Fitting an antibody Fv to an arginine-rich face of ribonuclease P protein

Arginine sets a binder a twofold chemical problem. Its charged tip is costly to bury without a partner, while its hydrocarbon stem offers a surface for nonpolar contact. The target here, the ribonuclease P protein component from Sulfobacillus, presents several arginines where a helix runs into a strand, with hydrophobic side chains and backbone groups close by. Every structure and effect below is computed rather than measured, each outcome resting on how a predicted interface is rated.

Target sequence: MKHPVRLKKRAEFGAVIRRGRRFGDRLLVLFILPQSQAAVRIGFTAQRAVGGAVERNRVKRRLRAAVQEMAEHIGECGDLVVMGKPEVADAPWNEVLGALKRVLRRAGCWKERE

Starting Fv: VH: QVQLQQPGTDLVKPGASVKLSCKASGYSIEYNHVHWVKQRPGQGLEWIGNIFAENGKTNQNEKFKNKATLTVDKSSSTAYMHLSSLTSEDSAVYYCAIIDENGNYWGQGTTLTVSS VL: DIVMTQSQKFMSTSVGDRVSVTCKASQNVGSYVAWYQQKPGQSPKALIYSASYRYSGVPDRFTGSGSGTDFTLTISDVQSEDLTEYFCEQYYSSVETFGGGTKLEIK

This is the structural model for those sequences.
């Protein structure tokens, strides 16, 4: 997977948050709503407590980059939304990747390579 | 085990206001939407709105925009719906619910009677 | 608002039959549809989410299907406790809506 498929519609993004399973970590929350065996689609958001638009956009970009780095490990589990908490803005990169891996494993969405 | 506790009945006069409560136990509601649903006697289900407990953001049916106000107290895991300017049309059972793919949890409903 | 239409208010069936309850959305809602069962005097109980996924504890005789605008709840081998009311619901929109309901009755 060269890049994640984005959730295309705001309504679909909202439905995942409202009805999906949720997996919390210190740095982020993962929401998952199962779909048929289609490509994984991923959306990104930040808690209001992260700050203004500049900080929220920075957090979303960090999370997007983390997902892109781990893309080959993300299984077919439906639609995903990753919500960043304030703590993710200043967390070391290894901790951001670790948080994402932990929630994906707990959700049954993590694939080991090889 | 998740339980949503609602008062069983409330009797109020026309023109008054009432605040209905929905207390969750056995589950943190922080990253959940709490939904409110109206059902008049012998009628179907009518979605009123929801509230995201983490930030208090609401989505509401426009029909209830000036009737219902949704709030949540995260520390007590309690959602509230304030109904104003009550009329006989507001007499109904009001449910709260938390619904996600792990499970669906409904309160037993509060039967509100508005009598003249 | 997205209107969810259950065209049959009442349907007659017998224990052991297969019955299908239908629901039409006024616009494309993808697979963002749930089905609920409600017995008299009780809270609703969700049976199906994402059009076709059963909640834990829901018997496998309940099957959901459809996407877009046309949705079906099928009950195979109907049991006496299944003779009650069913609602569809869309949650594609942030303003969610229920169908009007379908009551299954003994033939």
């Amino acid at each position: 997977m060269k890049h994640p498929v984005r959730l295309k519609k705001r309504a679909e993004f909202g439905a995942v948050i409202r009805r999906g399973r949720r997996f919390g970590d210190r740095l982020l929350v993962l929401f998952i709503l199962p779909q048929s065996q289609a490509a994984v689609r991923i959306g990104f958001t930040a808690q209001r407590a992260v700050g203004g638009a500049v900080e929220r956009n920075r957090v979303k970009r960090r999370l997007r980059a983390a997902v892109q780095e781990m893309a080959e490990h993300i299984g077919e589990c439906g639609d995903l939304v990753v919500m960043g908490k304030p703590e993710v803005a200043d967390a070391p990169w290894n901790e951001v990747l670790g948080a994402l891996k932990r929630v994906l494993r707990r959700a049954g969405c993590w694939k080991e390579r090889e | 085990q998740v339980q949503l506790q609602q008062p069983g009945t409330d009797l109020v006069k026309p023109g008054a206001s009432v605040k209905l409560s929905c207390k969750a136990s056995g589950y943190s509601i922080e990253y959940n939407h709490v939904h409110w649903v109206k059902q008049r006697p012998g009628q179907g289900l009518e979605w009123i709105g929801n509230i995201f407990a983490e930030n208090g953001k609401t989505n509401q049916n426009e029909k209830f925009k000036n009737k219902a106000t949704l709030t949540v107290d995260k520390s007590s895991s309690t959602a509230y719906m304030h109904l104003s300017s009550l009329t006989s049309e507001d007499s109904a059972v009001y449910y709260c619910a938390i619904i996600d793919e792990n499970g669906n949890y409904w309160g037993q409903g509060t039967t509100l009677t508005v009598s003249s | 608002d997205i209107v969810m239409t259950q065209s049959q208010k009442f349907m007659s069936t017998s224990v052991g039959d297969r019955v299908s309850v239908t629901c039409k959305a006024s616009q494309n809602v993808g697979s963002y549809v749930a089905w609920y069962q409600q017995k008299p005097g009780q809270s609703p109980k969700a049976l199906i989410y994402s059009a076709s996924y059963r909640y834990s504890g829901v018997p496998d005789r309940f099957t959901g299907s459809g996407s877009g605008t046309d949705f079906t709840l099928t009950i195979s081998d109907v049991q006496s406790e299944d003779l009650t009311e069913y609602f569809c619901e869309q949650y594609y929109s942030s303003v969610e809506t229920f169908g009007g309901g379908t009551k299954l009755e003994i033939k």

Binder residues carry the prefix HC (heavy chain) or LC (light chain), and residues without a prefix belong to the target. Numbering is sequential along each chain and follows no antibody scheme. Each variant makes one swap in the reference, the best design up to that point.

1. With HC N104S, the binder likely ranks far below the reference. The asparagine, in CDR-H3, has no consistent contact with the target, and the serine variant cannot be placed reliably in a complex. Contacts do not explain the result, though the amide may help to hold the loop in shape.

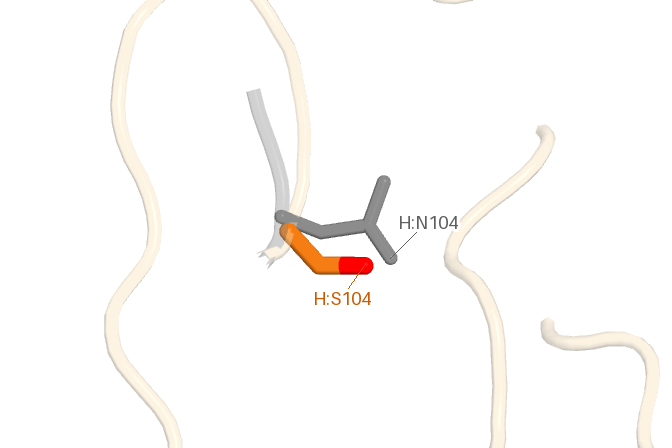
HC N104S laid onto the earlier pose, with the old side chain gray and the new one orange; target residues, blue in these close-ups, are too distant to be drawn here. Only one of the repeated predictions is pictured each time, with dashes for its possible hydrogen bonds; only those that persist from model to model count as bonds in the text.

2. LC Y91F pushes predicted binding upward. The tyrosine in CDR-L3 lies against R19 and hydrogen-bonds to R18 through its backbone. Phenylalanine keeps both interactions and adds contact with A15, while HC N55 gains a backbone hydrogen bond to R48. The hydroxyl has no evident target partner, so a purely nonpolar ring probably suits this side of the helix better. The variant becomes the reference.

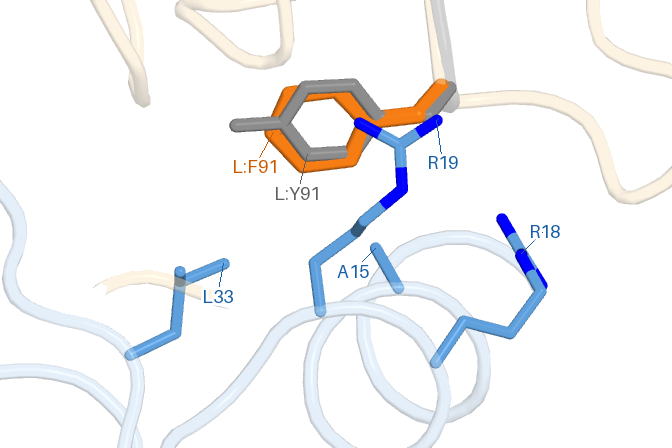
LC Y91F with target residues A15, R18, R19 and L33.

3. For HC H33W, predicted affinity is compromised. Histidine and tryptophan at this CDR-H1 position both rest against I17 and R18, so the larger ring finds no new partner. HC N32 gains a hydrogen bond to R22, but HC F52 loses touch with I17. The indole may crowd a space that histidine already fills adequately.

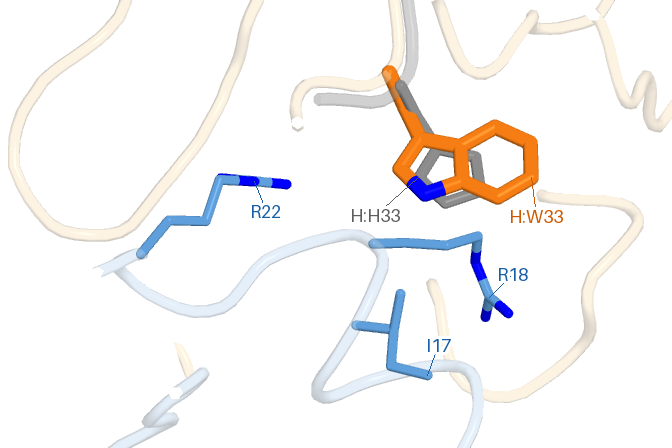
HC H33W with target residues I17, R18 and R22.

4. When the binder is modified by LC F91S, its predicted affinity falls steeply. Phenylalanine covers A15 and R19 and makes a backbone hydrogen bond to R18, whereas with serine no dependable binding arrangement emerges. Serine has the same backbone groups to offer, which suggests that the ring shared by tyrosine and phenylalanine is what secures this position.

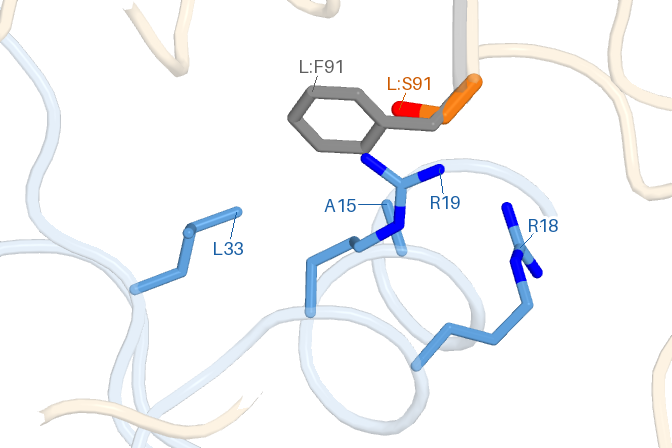
LC F91S laid onto the earlier pose, with target residues A15, R18, R19 and L33.

5. HC I99S is likely a setback for binding. The isoleucine in CDR-H3 presses against R19, but serine only grazes R18 and R19, and LC Y32 loses a contact with Q35. A branched hydrocarbon can shield part of an arginine from water, and serine is probably too short and polar to do so.

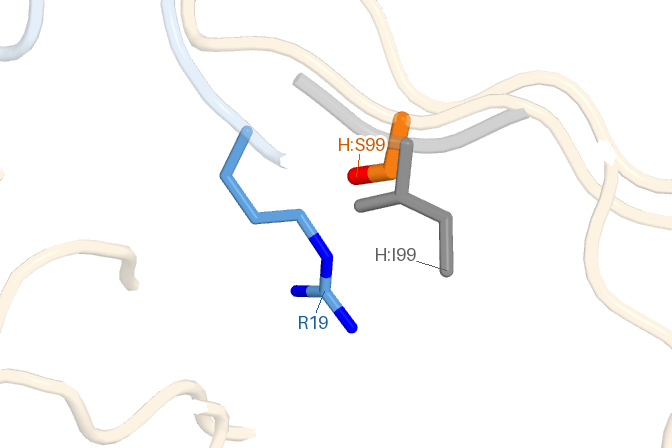
HC I99S with target residue R19.

6. The short version for LC Y49P is likely better binding. This framework position touches P34 as either tyrosine or proline, and the differences appear on the other chain. HC Y27 gains a hydrogen bond to R22, HC E101 pairs its backbone with that of R22, and HC Y31 trades its backbone hydrogen bond to R22 for close packing. The smaller residue may let the Fv settle differently, but the local contact does not account for the gain. This variant is the new reference.

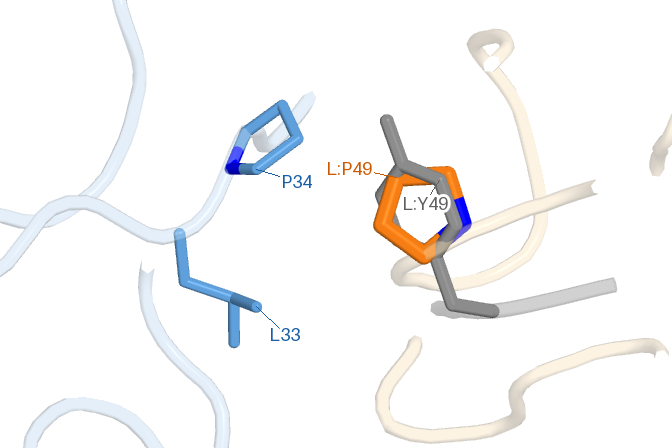
LC Y49P with target residues L33 and P34.

7. With HC E54Y, the binder likely ranks below the reference. The glutamate in CDR-H2 touches Q47 and hydrogen-bonds to the backbone of R48. Tyrosine contacts and hydrogen-bonds to Q47 but gives up R48. Further contacts go too: HC Y31 with Q47, HC E101 with R21, and LC P49 with P34. A bulky neutral ring may suit this basic edge less well than an acid does.

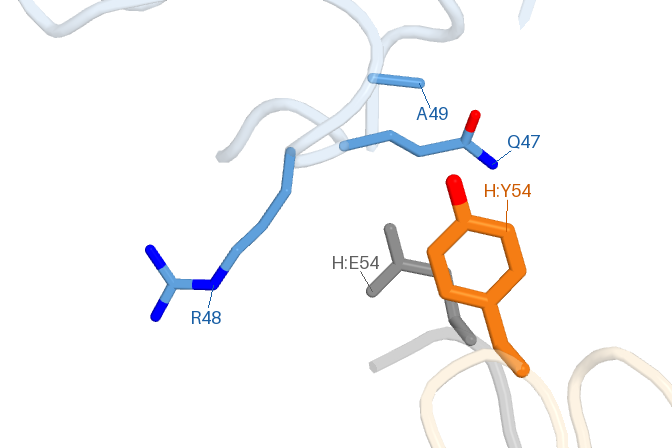
HC E54Y with target residues Q47, R48 and A49.

8. HC F52W leaves predicted binding essentially where it is. Phenylalanine in CDR-H2 sits on the hydrophobic pair I17 and M83, and tryptophan extends that coverage to F31. However, HC E54 loses Q47 and R48, and HC E101 loses its backbone pairing with R22. The added surface and these losses plausibly cancel, and the reference keeps phenylalanine.

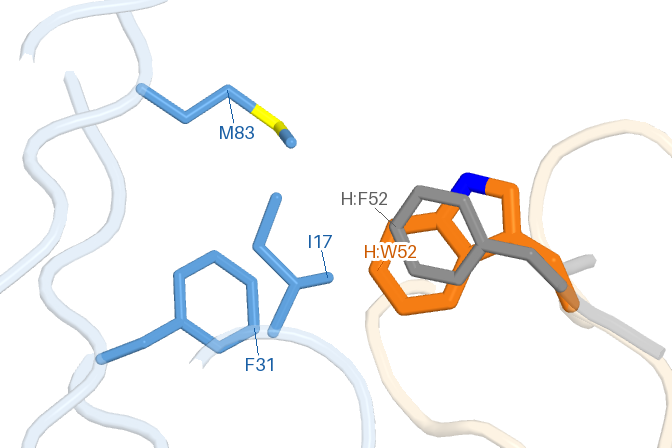
HC F52W with target residues I17, F31 and M83.

9. For HC F52N, expected affinity is compromised. Asparagine makes no lasting contact in place of those between the ring and I17 and M83, and the backbone pairing of HC E101 with R22 is again lost. Since the tryptophan variant loses that pairing at no net cost, the likelier cause is the uncovered hydrophobic patch.

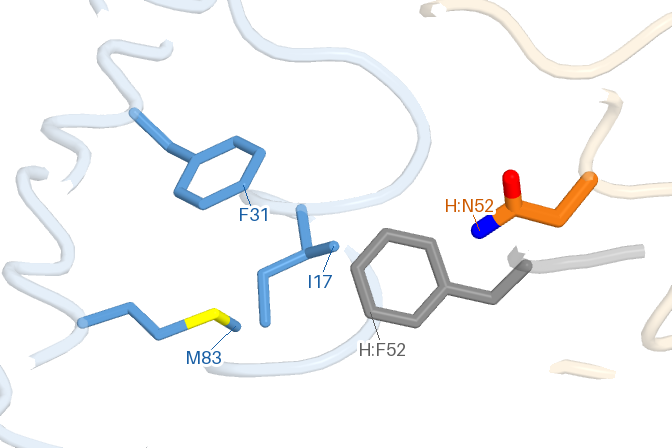
HC F52N with target residues I17, F31 and M83.

10. Through HC E101S, the binder's predicted affinity rises. In the reference, this CDR-H3 glutamate makes backbone hydrogen bonds with R21 and R22, touches F23 and forms a salt bridge with R106. Serine sits differently, pairing its backbone with R19, hydrogen-bonding to the backbones of R21 and I32, and touching P34. HC D100 and HC N102 now meet R21, and HC Y31 recovers its backbone hydrogen bond to R22, although it loses packing with Q47 and K85, and HC Y27 lets go of R22. A snug fit to the target's main chain seems to outweigh the salt bridge. The serine is carried into the reference.

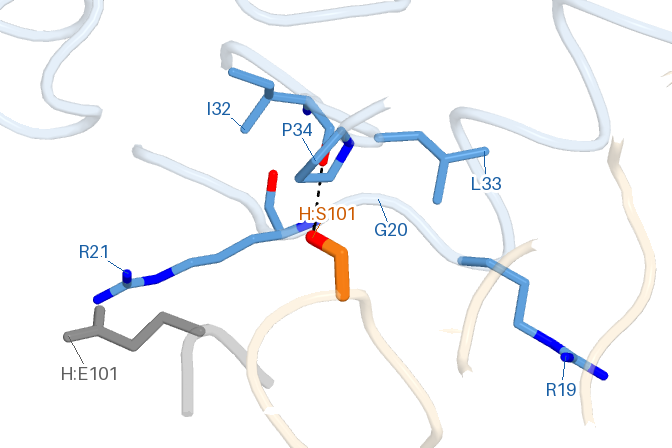
HC E101S, with the old binder laid onto the new pose, among target residues R19, G20, R21, I32, L33 and P34.

11. LC E96W is likely a severe setback for binding. The glutamate in CDR-L3 forms salt bridges with both R18 and R19, whereas tryptophan merely leans on R19. LC F91 loses its hydrogen bond to R18, and CDR-H2 loses contacts with M83 and Q47, although LC S50 gains a hydrogen bond to Q35. The swap probably leaves the arginine pair short of counter-charge while forcing bulk in beside it.

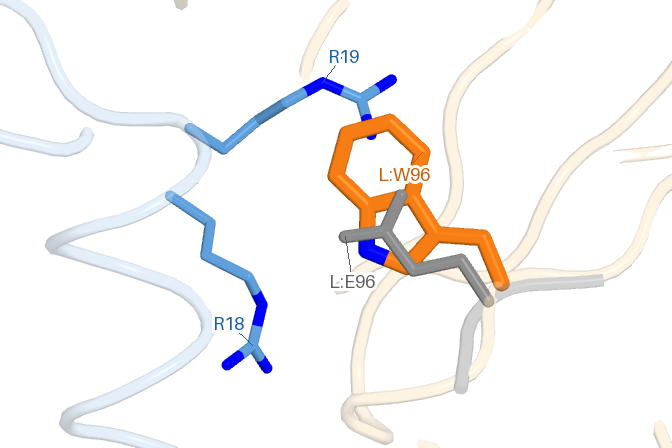
LC E96W with target residues R18 and R19.

12. In short, LC P49Y likely brings no change in binding. Proline has no persistent target contact in the current reference, and the restored tyrosine reaches P34. Contacts with M83 and R48 are gained elsewhere, while HC S101 loses P34, LC S52 loses S36 and LC F91 loses L33. The earlier advantage of proline thus appears to depend on context, fading once HC S101 is present. Proline stays in the reference.

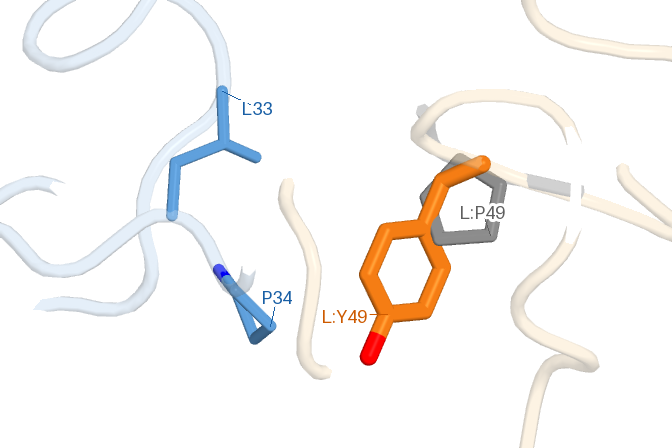
LC P49Y with target residues L33 and P34.

13. With HC D100N, the binder is predicted to rank below the reference. The aspartate in CDR-H3 lies against R21 and forms a salt bridge with R22, but asparagine touches R19 instead. HC N32 picks up a hydrogen bond to R22, and LC Y92 loses one to R18. Because the two side chains are nearly the same size, the missing charge is the probable cause.

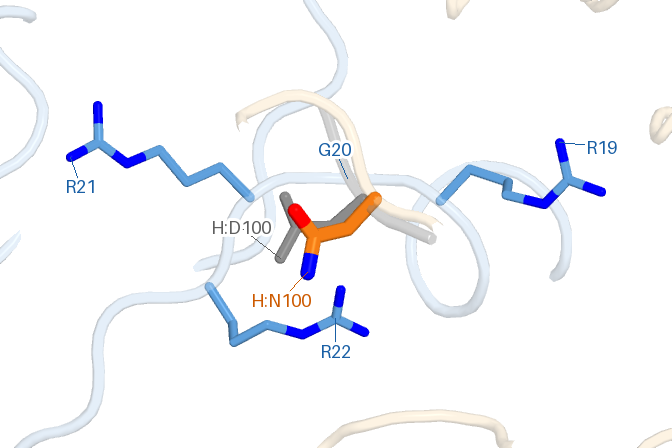
HC D100N with target residues R19, G20, R21 and R22.

14. HC D100Y pushes predicted binding downward. Tyrosine likewise exchanges R21 and the R22 salt bridge for contact with R19. HC N32 also loses R22, and CDR-H2 slips from M83 and Q47. Neither an amide nor an aromatic ring replaces the aspartate, which strengthens the inference that R22 calls for a negative partner.

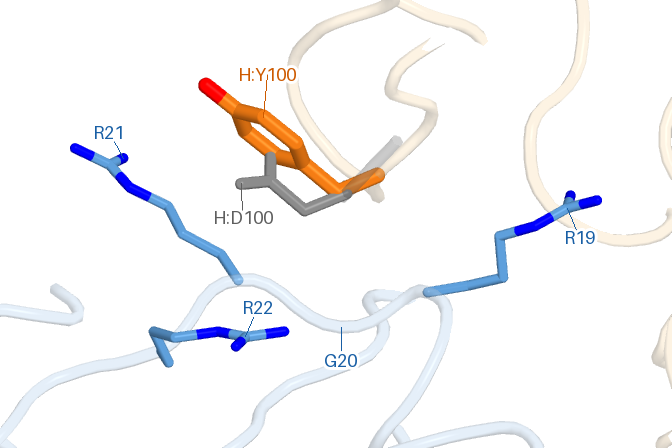
HC D100Y with target residues R19, G20, R21 and R22.

15. For LC Y32N, modelled affinity is compromised. The tyrosine in CDR-L1 contacts E12, A15 and L33 and hydrogen-bonds to R41 and D79. Asparagine only brushes A15, L33 and Q35, and the hydrogen bonds from LC S31 to Q35 and from LC S52 to S36 disappear. Tyrosine seems suited here because its ring covers nonpolar surface while carrying a hydroxyl out to charged partners.

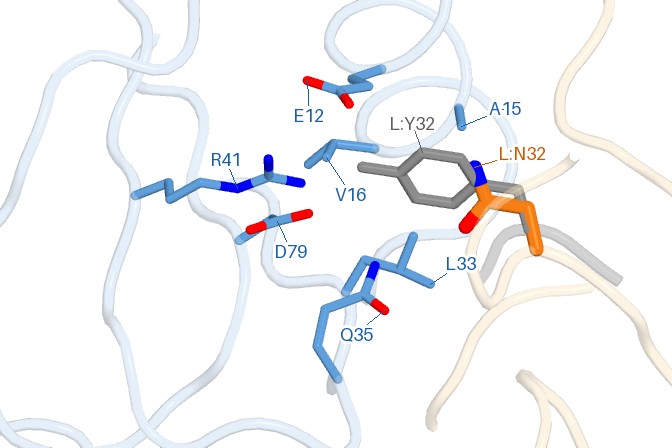
LC Y32N with target residues E12, A15, V16, L33, Q35, R41 and D79.

16. Through HC S101D, the binder's predicted affinity falls sharply. Aspartate still touches R21 and P34, but the hydrogen bonds that serine makes to the backbones of R19, R21 and I32 are gone. A hydroxyl can donate a hydrogen bond to a backbone carbonyl, whereas a carboxylate cannot. That may explain why both acids fare worse than serine here, despite the surrounding arginines.

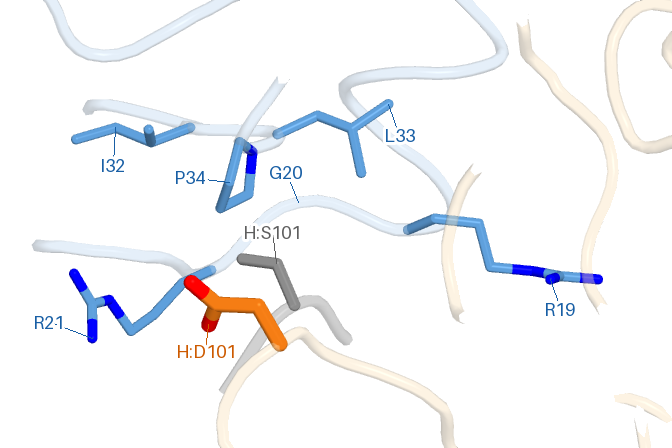
HC S101D with target residues R19, G20, R21, I32, L33 and P34.

17. HC E54D is likely a wash for binding. Glutamate rests against Q47, and the shorter aspartate hydrogen-bonds to it. HC Y31 loses its hydrogen bond to Q47, LC Y92 loses one to R18, and HC K57 comes up against the like-charged R48. Either acid appears acceptable at this edge, and the reference keeps glutamate.

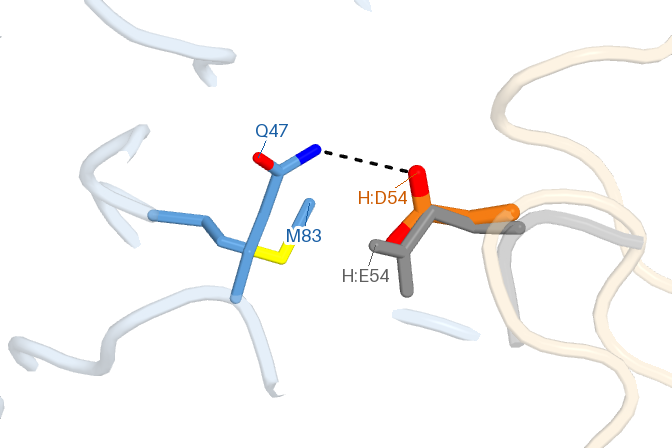
HC E54D with target residues Q47 and M83.

The best design overall is variant 10, which carries LC Y91F, LC Y49P and HC E101S. It is predicted to bind far better than the starting Fv, and its interface is modelled with confidence.

Final Fv: VH: QVQLQQPGTDLVKPGASVKLSCKASGYSIEYNHVHWVKQRPGQGLEWIGNIFAENGKTNQNEKFKNKATLTVDKSSSTAYMHLSSLTSEDSAVYYCAIIDSNGNYWGQGTTLTVSS VL: DIVMTQSQKFMSTSVGDRVSVTCKASQNVGSYVAWYQQKPGQSPKALIPSASYRYSGVPDRFTGSGSGTDFTLTISDVQSEDLTEYFCEQFYSSVETFGGGTKLEIK

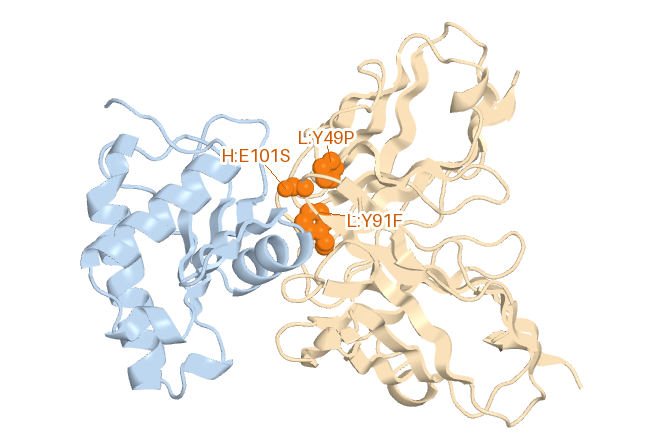
The whole final complex, with the target pale blue, the binder pale orange and the side chains that differ from the start as orange spheres.

The predictions favor acids placed where they meet an arginine directly: LC E96 at R18 and R19, and HC D100 at R22. LC E89 also pairs with R19, though it is never varied. Around those charges they favor nonpolar cover, with phenylalanine at LC 91 against A15, R19 and L33, isoleucine at HC 99 against R19, and an aromatic ring at HC 52 over the patch around M83. Tyrosine at LC 32 joins nonpolar contact to hydrogen bonding with R41 and D79. At HC 101, which faces the target's backbone, the preference is for a small neutral hydrogen-bond donor. HC 54 accepts either acid, and LC 49 accepts proline or tyrosine in the final setting.

The predictions argue against shrinking the nonpolar contacts to small polar residues, removing the acids at LC 96 and HC 100, or adding bulk at HC 33 and HC 54. They also favor retaining HC N104, despite its lack of direct contact, and keeping acids out of HC 101. Even on so basic a target, negative charge is expected to help only where the local geometry suits it.